Side-chain changes in an antibody Fv against NapD

The target is NapD, the NapA signal peptide-binding chaperone, from Planctomycetota.

Target sequence: MPISGLVITFDQTFDDVGETIAMLRSEPTIEIGARDEQQCAIVVDTPSKADDKKIYQWVQDLPGVASIQIAFVGFDDEAIADSSSTTDSAD

Starting Fv: VH: QVQLVQSGAEVKKPGASVKVSCKASGYTFTDHNINWVRQAPGQGLEWMGWIDPEYGVTNYAQKVQGRVTMTADTSTSTAYMDLRSLRSDDTAVYYCARLGTGLRRRGIDVWGQGTTVTVSS VL: DIVMTQTPLSLSVTPGQPASISCKSSQSVLTPFGVNVLYWYLQKPGQPPQLLIYKASNRASGVPDRFSGSGSGTDFTLKISRVEAEDVGIYYCMQSINQLYTFGQGTKVEIK

A model of the two together, with the target as the first chain:
Amino acid sequence: MPISGLVITFDQTFDDVGETIAMLRSEPTIEIGARDEQQCAIVVDTPSKADDKKIYQWVQDLPGVASIQIAFVGFDDEAIADSSSTTDSAD
Amino acid sequence: QVQLVQSGAEVKKPGASVKVSCKASGYTFTDHNINWVRQAPGQGLEWMGWIDPEYGVTNYAQKVQGRVTMTADTSTSTAYMDLRSLRSDDTAVYYCARLGTGLRRRGIDVWGQGTTVTVSS
Amino acid sequence: DIVMTQTPLSLSVTPGQPASISCKSSQSVLTPFGVNVLYWYLQKPGQPPQLLIYKASNRASGVPDRFSGSGSGTDFTLKISRVEAEDVGIYYCMQSINQLYTFGQGTKVEIK
């Protein structure tokens, strides 16, 4: 099960980050970390790489999101490793 | 210790309003939505809505839409639920409850002690 | 709105025996991101509810391993492998799809 650390950068002209933060906070796969006026760190915990890619795209499409930086990608303990262990986090 | 402490019991007449407070401690208040859930005597749990205390964003259950206002005061770490136009079937214990965070996103994880609101004619 | 239906509504269990509670939702509670937003709560007499299981199958901190949750989509089960006196109370399932929350009607568990 992948765990991803992402840093969201908001468009500097976007005024309504509160709605986007509320959307992120309400998403069960996302934990909000440190943030300031322009950036918000999140942790994404999904059951599979396919789900991790879906949530990444969803976050990218949220209002005011200008860019996403991948800070880290963790791997599942054992359950996924036996069939897909050669898959790296960078694509 | 994470804690939610609610205001005391209220007795109201039909048509009045009630405002229940919920004081949070032991965590960063603005990081967690506060949910309000009520329980009529001998009945199950009924979700009323939540508030994001950082931005004041709310979402209300349809049954109480139009009669409820949820607010938060970040300077006192206190959430409020104001229910208007009270009816006898609003008699219930009202709970505030925190939406959990963390890698294991735990749903509603910490509950206040409950506030009994009695609406009688 | 999603309706959560629990069965049975009442259980009387001999101490040390297993108990099983079903929760069925009128619509899938599996998010597009692969998570079942299904939760189990215990309300002991005179107390507020407490979280037992989150995301269908994960025990909350401090919850004994005799409690287990299973299921996906619309059909979910809470099992208690050996019921103890401290397990008495009303069990609720809850869903949180689309940031709207719905509780089941509750299952009362008693010791006989």
């Amino acid at each position: 099960m992948p765990i991803s650390g992402l840093v969201i950068t908001f468009d500097q002209t976007f005024d309504d980050v509160g709605e986007t933060i509320a959307m992120l906070r309400s998403e069960p796969t996302i934990e909000i970390g440190a943030r300031d006026e322009q950036q918000c760190a999140i942790v994404v915990d999904t059951p599979s790489k396919a789900d991790d890619k879906k949530i990444y795209q969803w976050v990218q499409d949220l209002p005011g999101v200008a860019s996403i930086q991948i800070a880290f990608v963790g791997f599942d303990d054992e359950a996924i490793a036996d069939s897909s262990s050669t898959t790296d986090s960078a694509d | 210790q994470v804690q939610l402490v609610q205001s005391g019991a209220e007795v109201k007449k039909p048509g009045a309003s009630v405002k229940v407070s919920c004081k949070a401690s032991g965590y960063t208040f603005t990081d967690h939505n506060i949910n309000w859930v009520r329980q009529a005597p001998g009945q199950g749990l009924e979700w009323m809505g939540w508030i994001d205390p950082e931005y004041g964003v709310t979402n209300y259950a349809q049954k109480v839409q139009g009669r409820v206002t949820m607010t938060a005061d970040t300077s006192t770490s206190t959430a409020y639920m104001d229910l208007r136009s009270l009816r006898s079937d609003d008699t219930a214990v009202y709970y505030c409850a925190r939406l959990g965070t963390g890698l294991r996103r735990r749903g509603i994880d910490v509950w206040g002690q409950g506030t009994t609101v009695t609406v009688s004619s | 709105d999603i309706v959560m239906t629990q069965t049975p509504l009442s259980l009387s269990v001999t101490p040390g025996q297993p108990a099983s509670i079903s929760c069925k939702s009128s619509q899938s509670v599996l998010t597009p991101f692969g998570v079942n937003v299904l939760y189990w709560y215990l309300q002991k007499p005179g107390q507020p509810p407490q979280l037992l299981i989150y995301k269908a199958s994960n025990r909350a901190s401090g919850v004994p391993d005799r409690f287990s949750g299973s299921g996906s989509g619309t059909d979910f089960t809470l099992k208690i492998s050996r019921v103890e006196a401290e397990d008495v109370g009303i069990y609720y399932c809850m869903q949180s799809i689309n940031q709207l929350y719905t509780f089941g009607q509750g299952t009362k568990v008693e010791i006989k």

Every structure and binding outcome here comes from computation, and none has been measured.

The first step is H:Y55F in CDR-H2, where the tyrosine rests against G18 and I21 of a target helix. (H: and L: mark the binder's heavy and light chains, target residues have no prefix, and each chain is numbered sequentially.) In this variant, the binder's predicted hold on the target is stronger. Phenylalanine keeps both contacts, so this nonpolar patch probably prefers a ring without the hydroxyl. The variant becomes the baseline, the best design so far, on which the next change is made.

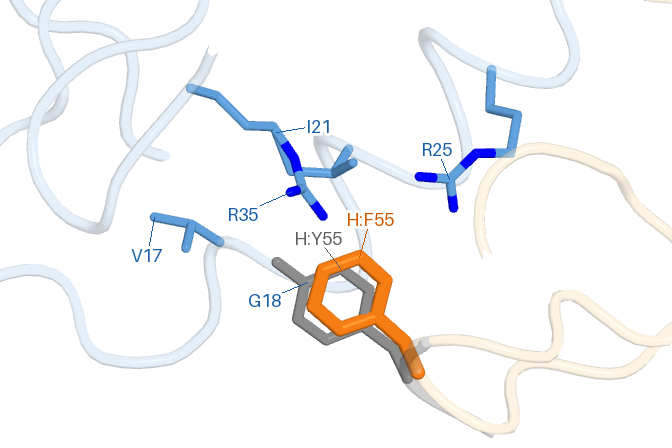
H:Y55F near G18, I21 and R25, with the old side chain gray, the new one orange and target residues blue. Each close-up shows one of several predicted models, with close polar atoms joined by dashes; the text counts only contacts that most of the models share.

L:F33A changes a CDR-L1 phenylalanine that lies against E27, K54, I55 and W58. In summary, the prediction is a large setback, and the change is dropped. The variant cannot be placed reliably on the target, which suggests that the ring is an anchor a methyl group cannot replace.

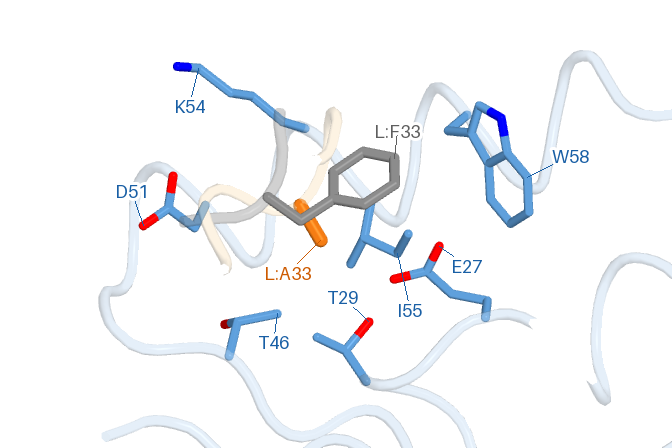
L:F33A with target E27, K54, I55 and W58.

H:F55N puts a short amide in place of the ring covering G18 and I21. Its modelled effect is a severe impairment, so phenylalanine stays. No dependable binding arrangement emerges, and asparagine is probably too small and polar for this patch.

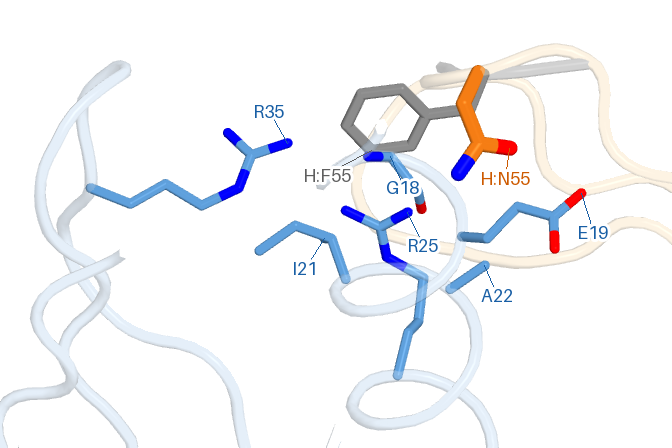
H:F55N laid onto the earlier design's pose, near target G18, I21 and A22.

H:R105G removes a CDR-H3 side chain that hydrogen-bonds to the backbone of R25 and E27 and touches E27 and P28. It appears to have little effect on predicted binding and is not kept. Glycine makes no lasting contact, so the arginine's interactions seem to bring little net benefit.

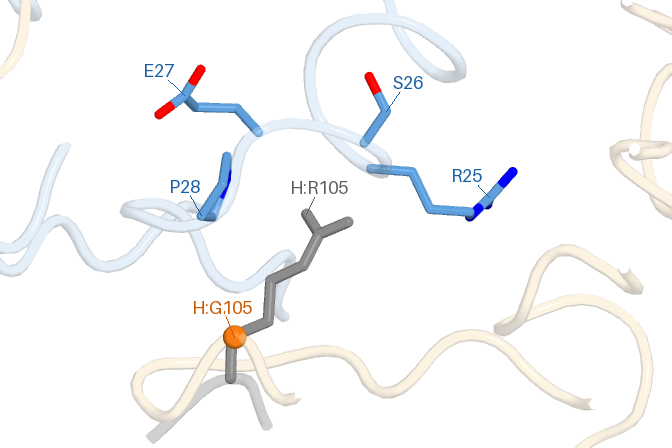
H:R105G beside target R25, S26, E27 and P28.

L:F33M substitutes a flexible, nonpolar chain for the ring against E27, K54, I55 and W58. I'd call it a predicted loser for binding, and the baseline stands. Methionine touches I30, V44, I55 and W58 as the binder shifts, and L:K55 trades its hydrogen bond to the P28 backbone for a salt bridge with D45. The ring's shape probably matters as well as its hydrophobicity.

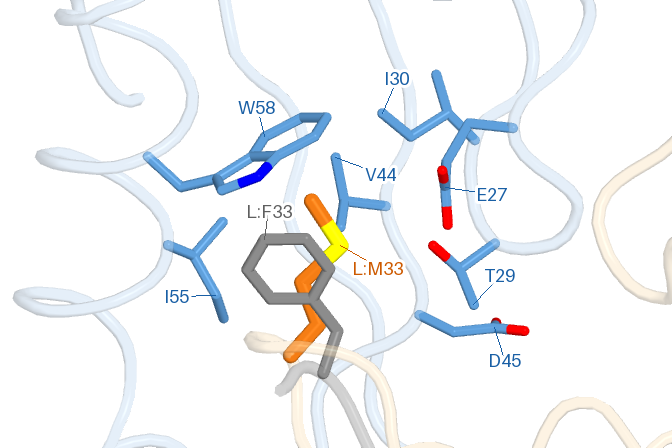
L:F33M with target I30, V44, I55 and W58.

H:R106F replaces a CDR-H3 arginine that has no stable contact with the target. With this change, the modelled hold is stronger. The new ring lies across S26, E27 and P28, where the helix gives way to a loop, and probably buries surface that the arginine leaves open. H:F106 joins the baseline.

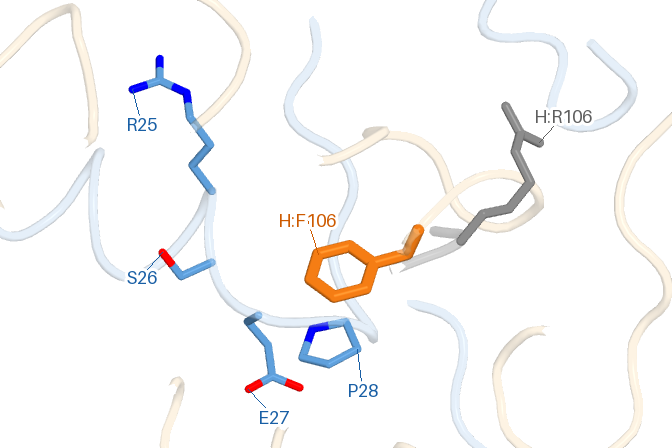
H:R106F beside target S26, E27 and P28.

H:R105L changes the neighboring arginine, which in this baseline has no persistent partner on the target. The computed result amounts to a neutral change, and arginine stays. Leucine finds no partner either, so its hydrophobic surface presumably goes unused.

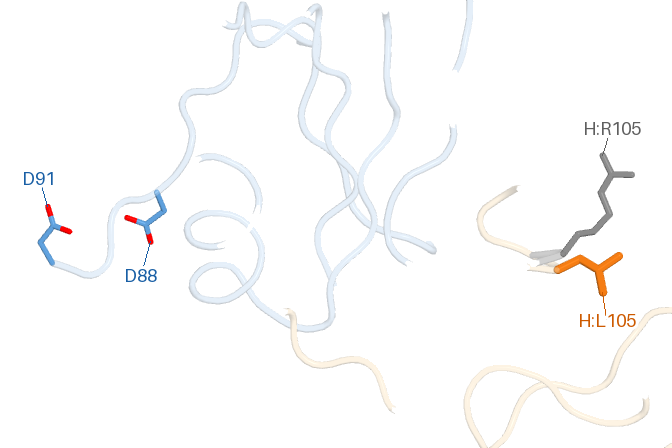
H:R105L with target D88 and D91.

H:D52Y replaces a CDR-H2 aspartate that touches A22 and R25 and forms a salt bridge with the latter. The prediction is an impairment, so aspartate is retained. Tyrosine contacts I21, A22 and R25 and hydrogen-bonds to R25, but both its own position and H:E54 lose their salt bridges to that arginine. H:D31 gains one, apparently too little to make up for the disturbed charge pairing.

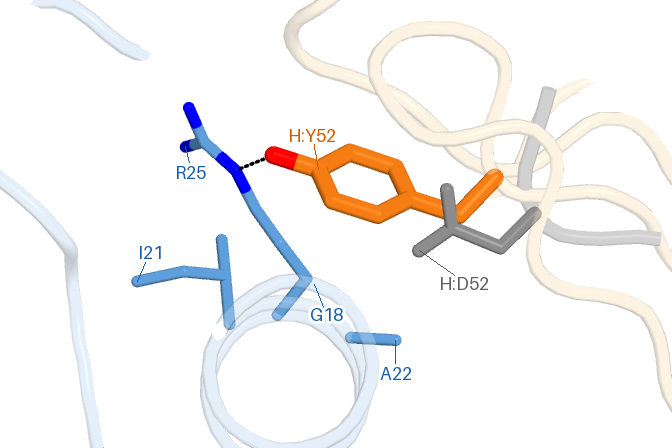
H:D52Y near target I21, A22 and R25.

H:N33H changes a CDR-H1 asparagine that hydrogen-bonds to S26. It appears to improve predicted binding greatly and enters the baseline. Histidine fits against A22, R25 and S26 and hydrogen-bonds to the A22 backbone. Nearby, H:W50 reaches A22 and the H:T30 backbone bonds to R25, while H:D52 loses its packing against R25. The imidazole probably suits this helix by offering a flat surface and a hydrogen bond together.

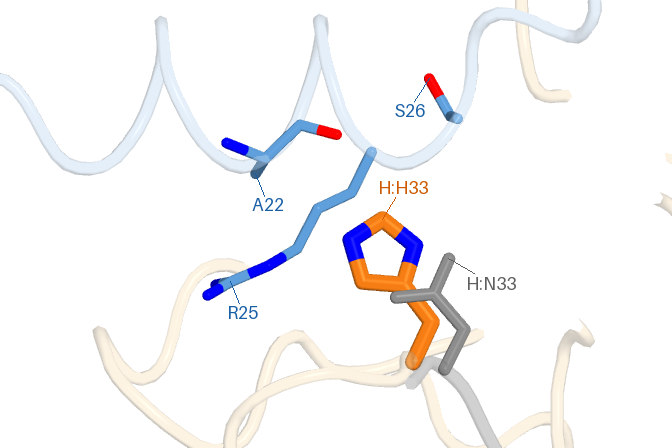
H:N33H with target A22, R25 and S26.

H:R105N puts a small amide in place of the CDR-H3 arginine, which still lacks a steady contact. The variant's predicted hold is essentially unchanged, and the baseline remains. Asparagine also stays unengaged, and a new hydrogen bond from the H:D31 backbone to R25 brings no evident gain.

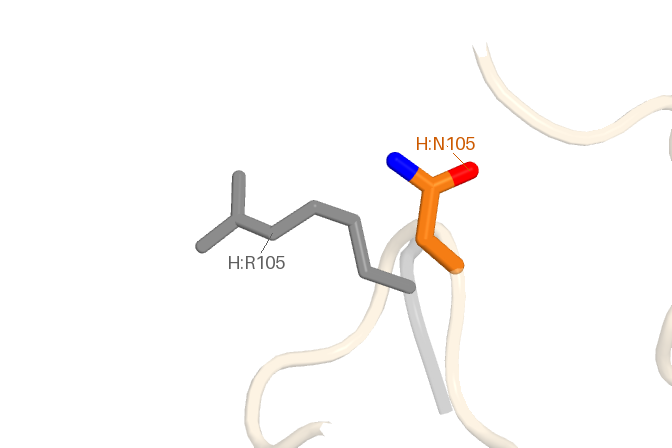
H:R105N, with no target residue close enough to draw.

H:F55Q exchanges the ring on G18 and I21 for a flexible amide. In short, it is a large predicted setback and is discarded. Glutamine touches the same two residues, and the backbone hydrogen bond to R25 moves from H:T30 to H:D31. These contacts alone do not explain the loss, but together with tyrosine and asparagine, the result suggests that polar groups are costly here.

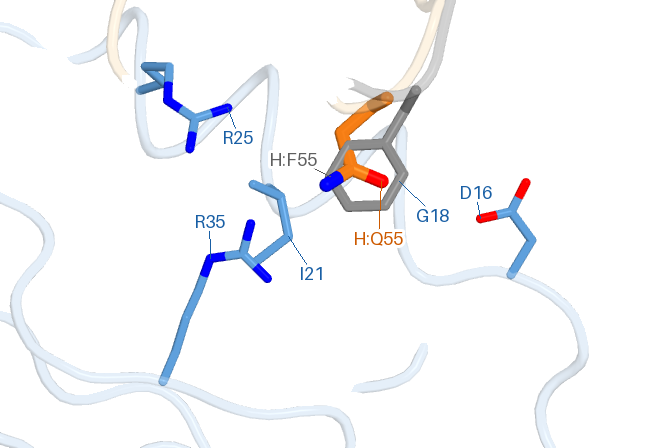
H:F55Q near target D16, G18 and I21.

H:H33Q replaces the histidine that bonds to the A22 backbone and sits against A22, R25 and S26. Its computed effect is an impairment, so histidine stays. Glutamine only grazes S26, H:W50 loses A22, and H:D31 takes over the R25 bond from H:T30. A flexible amide apparently cannot reproduce the ring's fit.

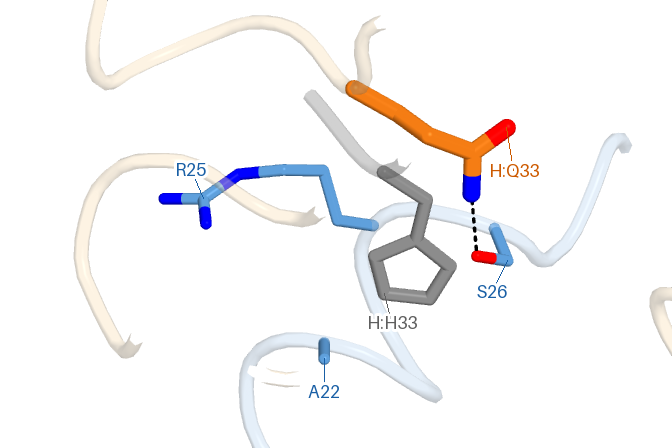
H:H33Q with target A22, R25 and S26.

L:K55H changes a CDR-L2 lysine that touches P28 and hydrogen-bonds to its backbone. It appears to leave predicted binding about the same and is not adopted. Histidine scarcely reaches P28. H:L103 gives up T29, E31 and I30 but gains a backbone hydrogen bond with P28, while H:R105 forms a salt bridge with E31. These gains and losses may cancel.

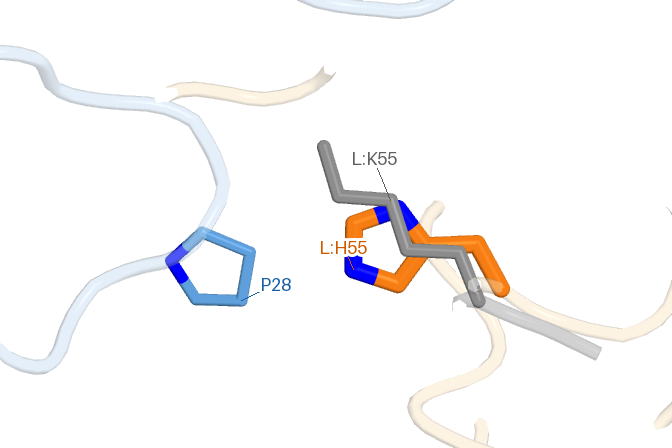
L:K55H beside target P28.

H:V57G removes a CDR-H2 side chain that rests on A22. I'd call it a predicted loser by a wide margin, and valine is kept. Glycine has no consistent contact, and both H:H33 and H:W50 lose A22, although the H:D31 backbone gains a bond to R25. The valine may help seat its neighbors against the helix.

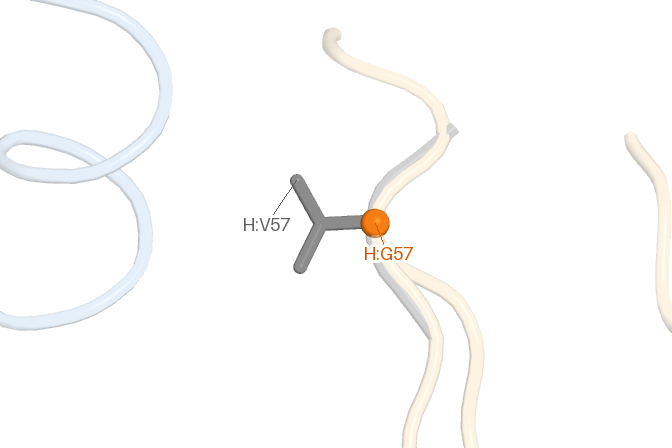
H:V57G, with the old binder laid onto the new pose and no target residue close enough to draw.

H:V57Q swaps the same valine on A22 for a longer, polar side chain. Here the modelled hold on the target is much weaker, and the change is rejected. Glutamine reaches G18 and E19 as well as A22, so wider contact need not mean better binding. Taken with glycine, this suggests a need for compact, nonpolar bulk.

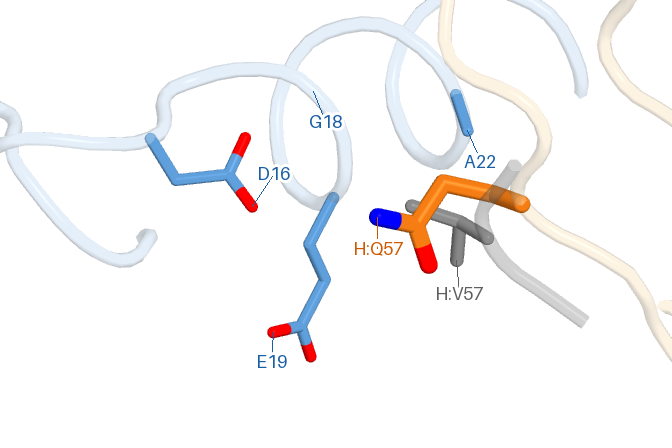
H:V57Q near target G18, E19 and A22.

H:G102R adds a positive side chain at a CDR-H3 glycine that only brushes E31. The prediction comes down to a neutral change, and glycine stays. Despite its complementary charge, arginine also just skims E31. H:D31 gains a salt bridge and a backbone hydrogen bond to R25, without apparent benefit.

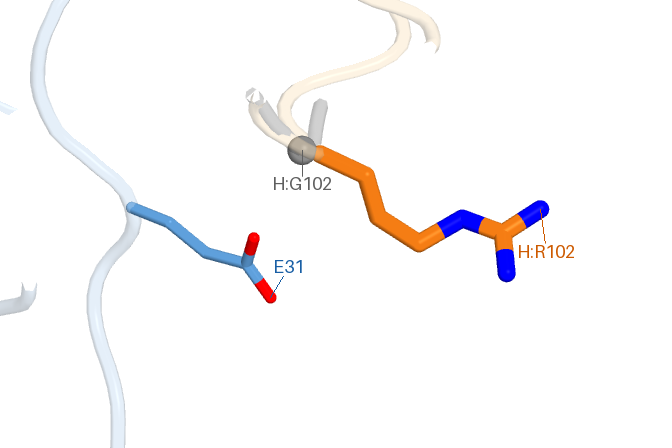
H:G102R beside target E31.

The best design overall carries H:Y55F, H:R106F and H:N33H. It is predicted to bind far better than the starting Fv, with a confidently modelled interface.

Final Fv: VH: QVQLVQSGAEVKKPGASVKVSCKASGYTFTDHHINWVRQAPGQGLEWMGWIDPEFGVTNYAQKVQGRVTMTADTSTSTAYMDLRSLRSDDTAVYYCARLGTGLRRFGIDVWGQGTTVTVSS VL: DIVMTQTPLSLSVTPGQPASISCKSSQSVLTPFGVNVLYWYLQKPGQPPQLLIYKASNRASGVPDRFSGSGSGTDFTLKISRVEAEDVGIYYCMQSINQLYTFGQGTKVEIK

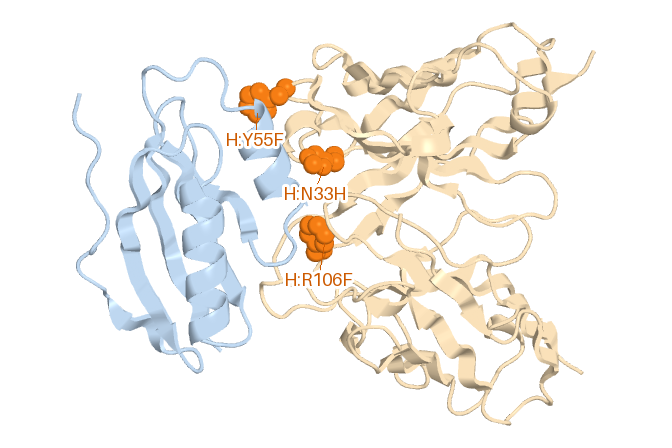
The final complex, with the target pale blue, the binder pale orange and the side chains that differ from the start as orange spheres.

The predictions favor a binder that closely covers the target helix from G18 to S26. That calls for a nonpolar ring at H:55 over G18 and I21, a compact hydrophobic residue at H:57 on A22, and histidine at H:33 for both packing and hydrogen bonding. Aspartate at H:52 pairs with R25, alongside H:E54. Beyond that stretch, the predictions favor phenylalanine at H:106 across S26 to P28, and at L:33 against E27, K54, I55 and W58.

They argue against polar side chains at H:55, glycine or glutamine at H:57, amides at H:33, tyrosine at H:52 and loss of the ring at L:33. The changes tried at H:102, H:105 and L:55 make little predicted difference, even when hydrogen bonds or salt bridges come and go.